User: The target is a PilZ domain-containing protein from Sphingomonas: MDGFSGDAKGAPNSSPSDQRAHERNPALLMAMLQLEDDDEGPQQVRIRNLSERGLMAEPGYPVSVGTVAVLDLPGVGAVQGKVAWSAEGRIGIALDDSIDPAAVQAAGDS
The starting binder is a nanobody: DVQLVESGGGLVQPGGSLRLSCAASESDFSSVFMAWYRQGPGEQRELVAVIMDSGFTFYADSVKGRFTISRDNAKNMVYLLMSNLRPEDTAVYYCNRVSDNPWGQGTQVTVSS

The predicted pose of the binder on its target:
Amino acid sequence: MDGFSGDAKGAPNSSPSDQRAHERNPALLMAMLQLEDDDEGPQQVRIRNLSERGLMAEPGYPVSVGTVAVLDLPGVGAVQGKVAWSAEGRIGIALDDSIDPAAVQAAGDS
Amino acid sequence: DVQLVESGGGLVQPGGSLRLSCAASESDFSSVFMAWYRQGPGEQRELVAVIMDSGFTFYADSVKGRFTISRDNAKNMVYLLMSNLRPEDTAVYYCNRVSDNPWGQGTQVTVSS
Repeated sequence: MDGFSGDAKGAPNSSPSDQRAHERNPALLMAMLQLEDDDEGPQQVRIRNLSERGLMAEPGYPVSVGTVAVLDLPGVGAVQGKVAWSAEGRIGIALDDSIDPAAVQAAGDS
Repeated sequence: DVQLVESGGGLVQPGGSLRLSCAASESDFSSVFMAWYRQGPGEQRELVAVIMDSGFTFYADSVKGRFTISRDNAKNMVYLLMSNLRPEDTAVYYCNRVSDNPWGQGTQVTVSS
């Protein structure tokens, strides 16, 4: 299940091509996720989108709103936030501190 | 007043369209996520659509392809454009900044012939 509509940026209608809305490798952005109340250890999850202050990840199961989450983002390191919403195997995490999204390295980047 | 205010609901025939509006304060609008939820008769409130501060969106499977969430930063507004409405879309629709629990009155959408 894929929730993005191809116009996620709210940008003007005149994109140079279709690539802007889909990023070349959005499905390859992976991070290690640890949830505060989860008996499971850190797990690798797909990151669907991120900004300076938040991200959407796919753990594949419901997570309670308010759960503290720690992610190890390649290129940035450990970041902490709280689950803001959970639906259909996806969660949104509001980060405690801002990050530079451009510093995060997707899986398969050199 | 700092409450989120939903509007735009009404009675519409199956297959019709409506645009819901959510007036938010500047502090609410700066949230990482803004979302629409709905609650049908006797049902629990369910998430319908989310928009991130990046502009990225998520839709529940039940509305994907029919509903569009958007935001207008200049007006501090969040919208839900609903197309091809079905009777099962009948619900009170709520806007919220997902990390905060206060709910407004919502706006009633009724899809009936």
Where do they meet?

Reply: Mainly on the target's strands, with both chains numbered sequentially, not by an antibody scheme. The binder's CDR2 covers target Arg48 to Met56, its CDR1 reaches Arg53, Ala84, Trp85 and Gly92 to Ala94, and its CDR3 touches Ala84. Framework residues meet target Trp85, Ala87 and Glu88. However plausible, all structures and binding effects here are computed, not measured.

User: Compared with the starting design, our incumbent, does phenylalanine 56 to tyrosine improve binding?

Reply: No, predicted binding declines sharply. The binder's Phe56 in CDR2 rests against target Arg48, Asn49 and Met56. The mutant cannot be placed reliably, so a poor fit for the added hydroxyl is only a guess.

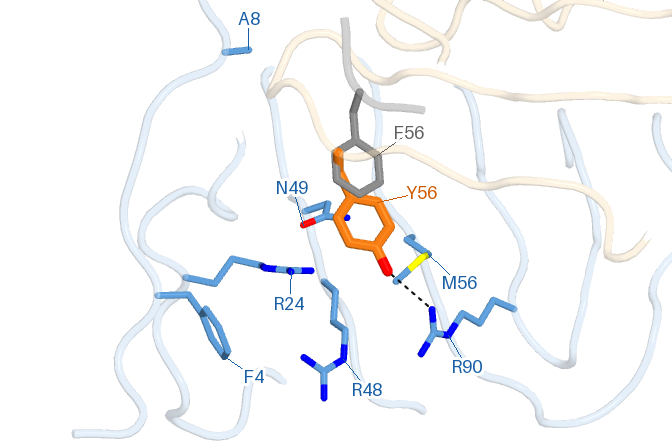
Phenylalanine 56 to tyrosine near target Arg48, Asn49 and Met56, with the old side chain gray, the new orange and target residues blue. Only one of the repeated predictions is pictured each time, with dashes for its possible hydrogen bonds; the text follows the consensus of the predictions, so the two can differ.

User: Is valine 32 to tyrosine tolerated without loss of affinity?

Reply: No, much of the predicted affinity is lost. The binder's Val32 in CDR1 lies against target Arg53 and Ala94. With tyrosine no dependable binding mode emerges, perhaps because the ring is too large.

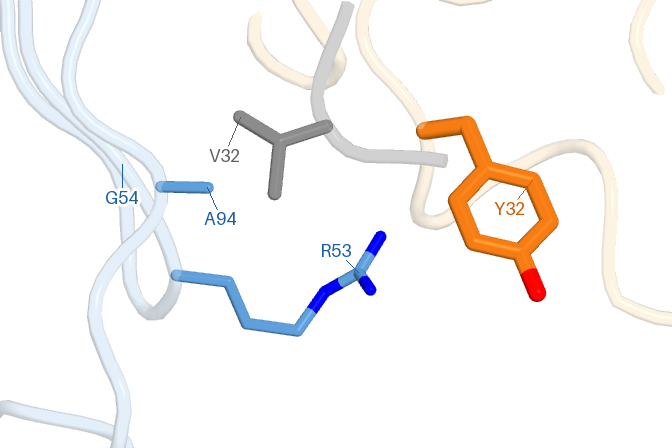
Valine 32 to tyrosine, overlaid on the earlier pose, near target Arg53, Gly54 and Ala94.

User: Would ordering phenylalanine 33 to leucine with methionine 52 to threonine give me a better binder?

Reply: No, a far worse one is predicted. The binder's Phe33 contacts target Ala84, Trp85, Gly92 and Ile93, while its Met52 covers target Asn49, Leu50, Leu55 and Met56. Both mutations remove hydrophobic bulk, but the resulting placement is uncertain and neither can be singled out.

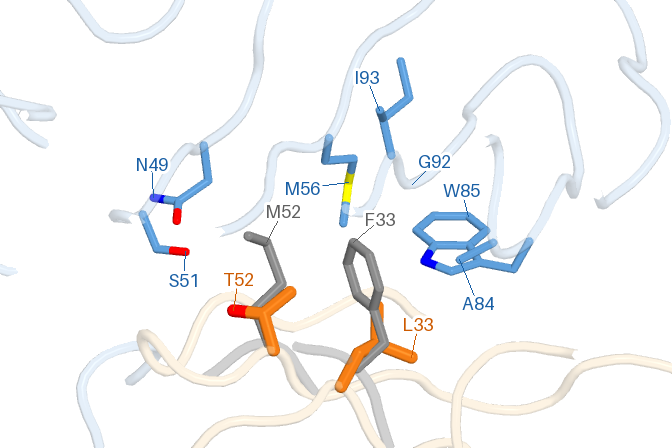
Phenylalanine 33 to leucine and methionine 52 to threonine, overlaid on the earlier pose, near target Asn49, Met56 and Trp85.

User: Evaluate phenylalanine 56 to serine with valine 98 to isoleucine: better, worse or equivalent?

Reply: Much worse, as modelled. Serine removes the ring beside target Arg48, Asn49 and Met56, and isoleucine enlarges the CDR3 residue touching target Ala84. No trustworthy complex results, and either mutation could be responsible.

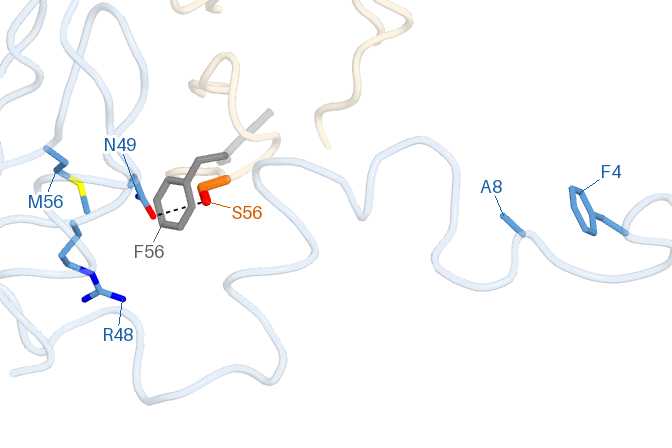
Phenylalanine 56 to serine near target Arg48, Asn49 and Met56.

User: Is aspartate 53 to phenylalanine predicted to strengthen or weaken binding?

Reply: It is predicted to weaken it greatly. The binder's Asp53 in CDR2 hydrogen-bonds to target Ser51 and forms a salt bridge with target Arg53. Phenylalanine can do neither, which may be why the mutant finds no convincing fit.

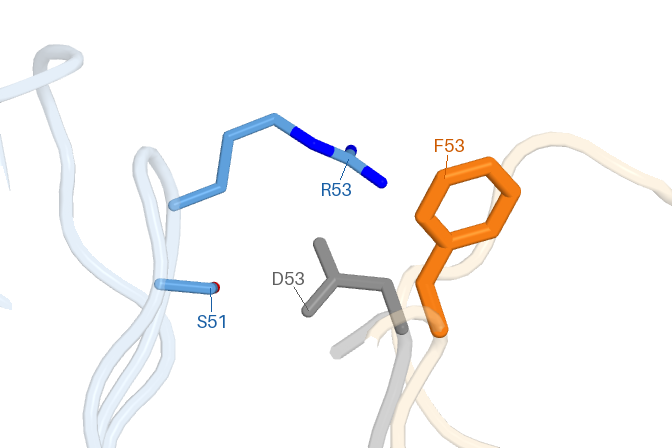
Aspartate 53 to phenylalanine, overlaid on the earlier pose, near target Ser51 and Arg53.

User: What is the expected affinity change for valine 32 to leucine?

Reply: A predicted increase, making this design the incumbent. Leucine keeps valine's contacts with target Arg53 and Ala94 and also reaches Gly54. A slightly longer aliphatic side chain seems to fill space that cannot accommodate tyrosine.

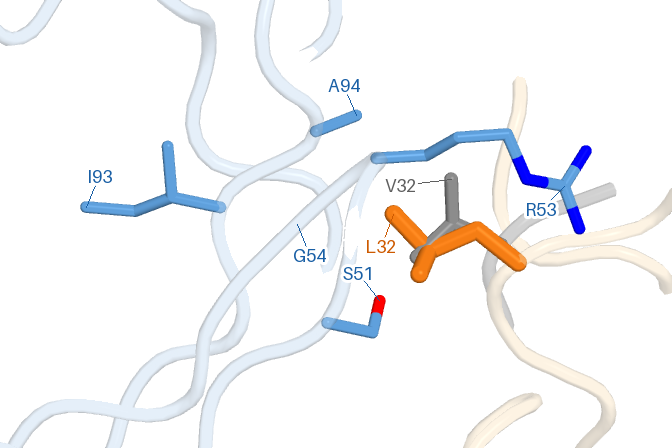
Valine 32 to leucine near target Arg53, Gly54 and Ala94.

User: Against this incumbent, does serine 31 to aspartate with phenylalanine 56 to lysine improve binding?

Reply: No, modelled binding falls steeply. The binder's Ser31 in CDR1 only grazes target Arg53, whereas lysine replaces a well-packed ring with a positive charge near target Arg48. Repulsion is possible, but the mutant's position is unresolved and the two effects are entangled.

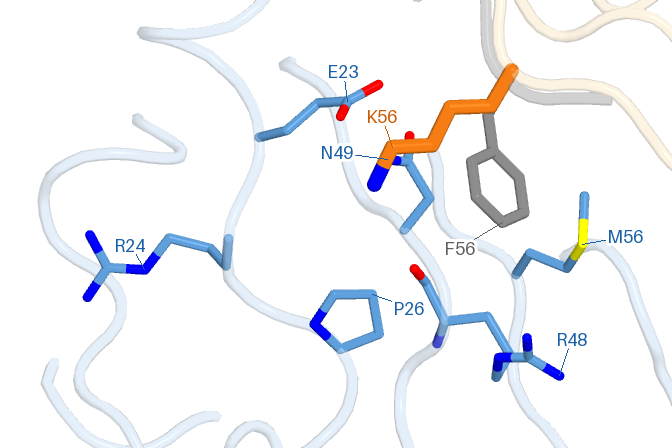
Phenylalanine 56 to lysine, overlaid on the earlier pose, near target Arg48, Asn49 and Met56.

User: Is serine 31 to aspartate with serine 54 to aspartate tolerated?

Reply: Yes, and predicted affinity even improves, so both mutations join Leu32 in the incumbent. The binder's Asp31 still just brushes target Arg53. Its Asp54 in CDR2 keeps serine's hydrogen bond to target Asn49 and adds contact with target Ser51. Negative charge may suit this arginine-flanked stretch, though neither mutation can take the credit alone.

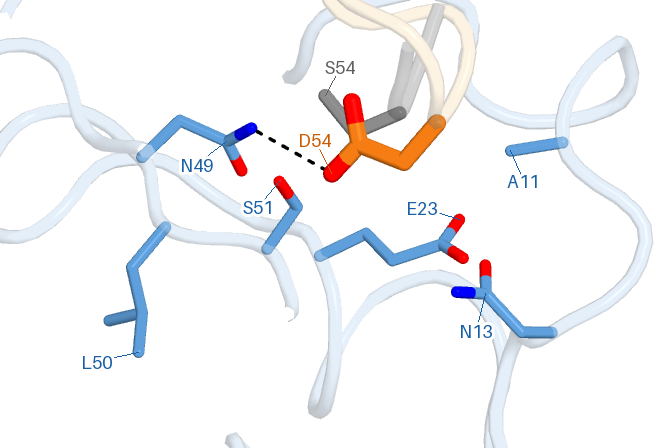
Serine 54 to aspartate near target Asn49, Leu50 and Ser51.

User: Would ordering phenylalanine 56 to lysine alone give me a better binder than I have now?

Reply: No, a much worse binder is expected. The ring against target Arg48, Asn49 and Met56 is gone, and no reliable arrangement takes its place. Lysine is thus damaging by itself, plausibly because its charge sits near that arginine.

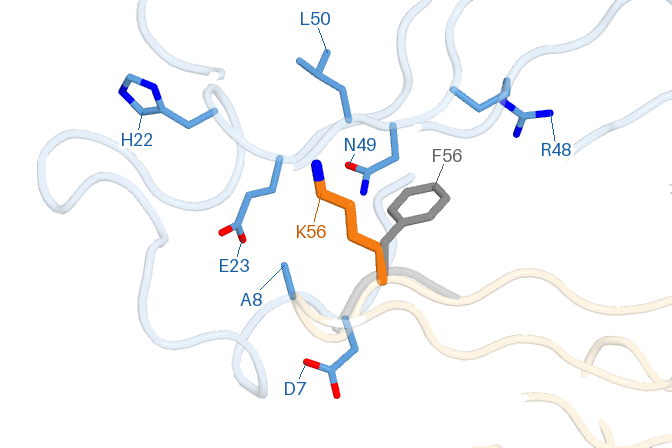
Phenylalanine 56 to lysine, overlaid on the earlier pose, near target Glu23, Arg48 and Asn49.

User: Evaluate phenylalanine 33 to tyrosine: better, worse or equivalent?

Reply: Far worse, by prediction. The ring keeps its contacts with target Ala84, Trp85, Gly92 and Ile93, and the hydroxyl hydrogen-bonds to the backbone of target Leu55 and Ile93. However, the binder's Met52 loses target Leu55, and its Asp53 and Asp54 both lose their interactions with target Ser51. Making room for the hydroxyl apparently disturbs CDR2, so new hydrogen bonds need not be a net gain.

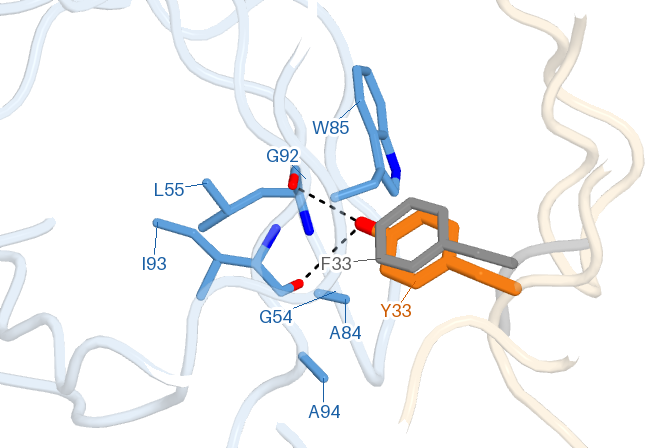
Phenylalanine 33 to tyrosine near target Leu55, Trp85 and Ile93.

User: Is phenylalanine 56 to serine alone predicted to strengthen or weaken binding?

Reply: Neither; predicted binding stays about the same, and the incumbent stands. Serine gives up target Arg48 and Met56 but touches and hydrogen-bonds to target Asn49. The binder's Met52 gains target Leu50, Ser51 and Met56, while its Asp54 loses target Asn49 and Ser51, and its Phe58 loses target Met56. These changes seem to cancel, so the ring is not essential here. That casts suspicion on Ile98 in the earlier pair, although the background differs.

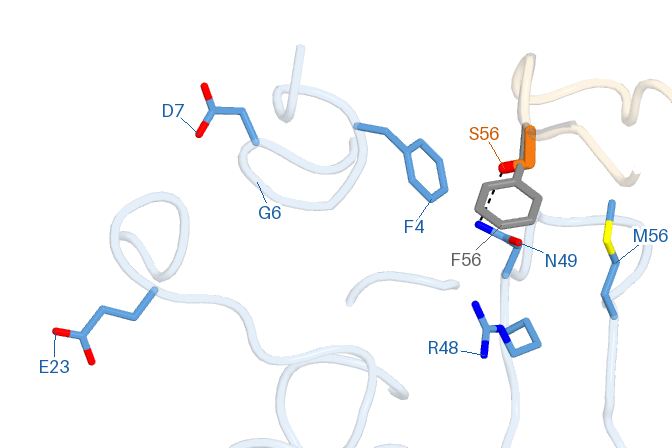
Phenylalanine 56 to serine near target Arg48, Asn49 and Met56.

User: What affinity change is expected for phenylalanine 33 to leucine alone?

Reply: A large predicted decrease, with no credible docking. Leucine probably cannot replace the flat ring against target Ala84, Trp85, Gly92 and Ile93. Given the tyrosine result, this spot seems to select for exact shape.

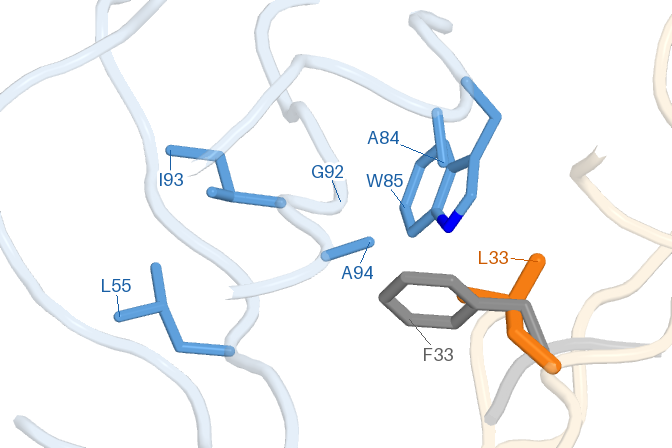
Phenylalanine 33 to leucine, overlaid on the earlier pose, near target Ala84, Trp85 and Ile93.

User: Compared with the incumbent, does aspartate 53 to serine with phenylalanine 56 to threonine improve binding?

Reply: No, computed binding drops heavily, and the placement is unreliable. Serine cannot keep the salt bridge to target Arg53, and threonine removes the ring beside target Arg48, Asn49 and Met56. Since binder position 56 accepts serine, the lost charge is the likelier cause, but this pair cannot establish that.

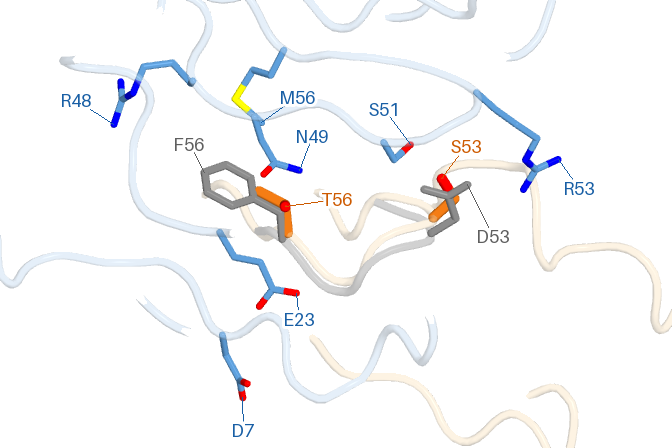
Phenylalanine 56 to threonine and aspartate 53 to serine, overlaid on the earlier pose, near target Asn49, Ser51 and Arg53.

User: Is glycine 55 to leucine tolerated without loss of affinity?

Reply: No, predicted affinity falls. Neither residue makes lasting target contact at this CDR2 position. Yet the binder's Asp54 loses target Asn49 and Ser51, and its Phe56 loses target Arg48, even as its Met52 gains target Leu50, Gly54 and Met56. Glycine may permit a loop conformation that positions its neighbors.

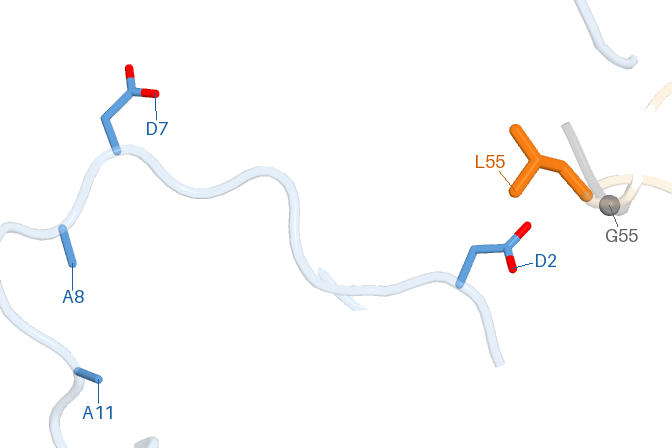
Glycine 55 to leucine with target Asp7, Ala8 and Ala11.

User: Would ordering serine 30 to glycine give me a better binder?

Reply: No, an equivalent one is predicted, so the incumbent keeps serine. The binder shifts on the target, but the hydrogen bond from this CDR1 position to target Arg53 persists. It is a backbone interaction, which probably makes the side chain dispensable.

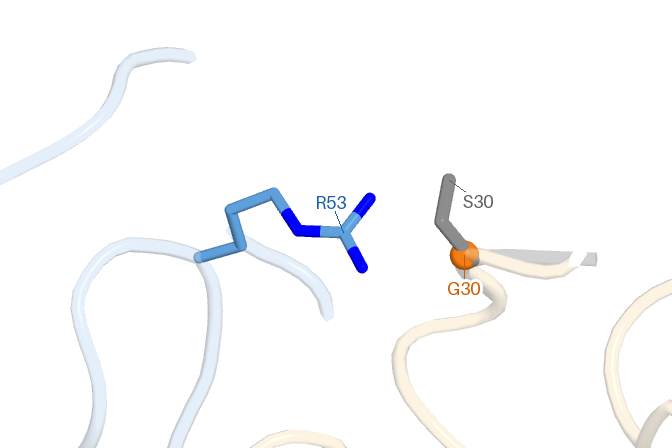
Serine 30 to glycine near target Arg53.

User: Evaluate valine 98 to proline: better, worse or equivalent?

Reply: A better binder is predicted, and it becomes the incumbent. Valine by now touches both Ala84 and Trp85 on the target, and proline does the same, while the binder's Met52 gains target Met56. The local contacts do not explain the improvement, though proline may stiffen CDR3 favorably.

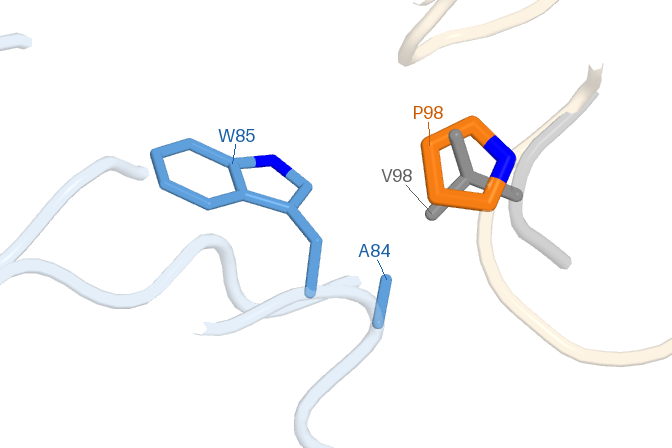
Valine 98 to proline near target Ala84 and Trp85.

User: Which design is best overall?

Reply: The one carrying Asp31, Leu32, Asp54 and Pro98. It has a confidently modelled interface and is predicted to bind far better than the starting design.
Its sequence is: DVQLVESGGGLVQPGGSLRLSCAASESDFSDLFMAWYRQGPGEQRELVAVIMDDGFTFYADSVKGRFTISRDNAKNMVYLLMSNLRPEDTAVYYCNRPSDNPWGQGTQVTVSS

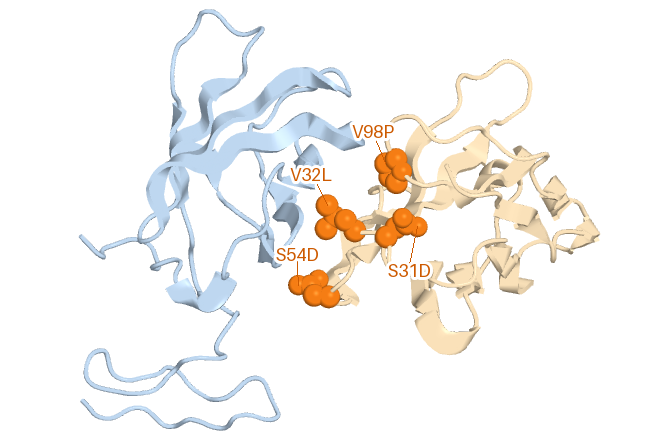
The final complex, target pale blue and binder pale orange, with side chains that differ from the start as orange spheres.

User: What does this target want from a binder?

Reply: The predictions favor close hydrophobic packing around target Trp85, supplied by the binder's Phe33, Leu47, Val50, Phe58 and Pro98, although the middle three are never varied. Binder position 33 prefers phenylalanine, and position 32 a medium aliphatic side chain against target Arg53, Gly54 and Ala94. The binder's Met52 covers target Asn49, Leu55 and Met56.

Along target Asn49, Ser51 and Arg53, they favor acidic hydrogen-bonding partners: the binder's Asp53, and its Asp54 in combination with Asp31. Binder position 56 accepts phenylalanine or serine, and position 30 serine or glycine.

They disfavor tyrosine at binder positions 32, 33 and 56, leucine at 33, lysine at 56, trading Asp53 for a hydrophobic ring, and putting leucine in place of the loop's Gly55.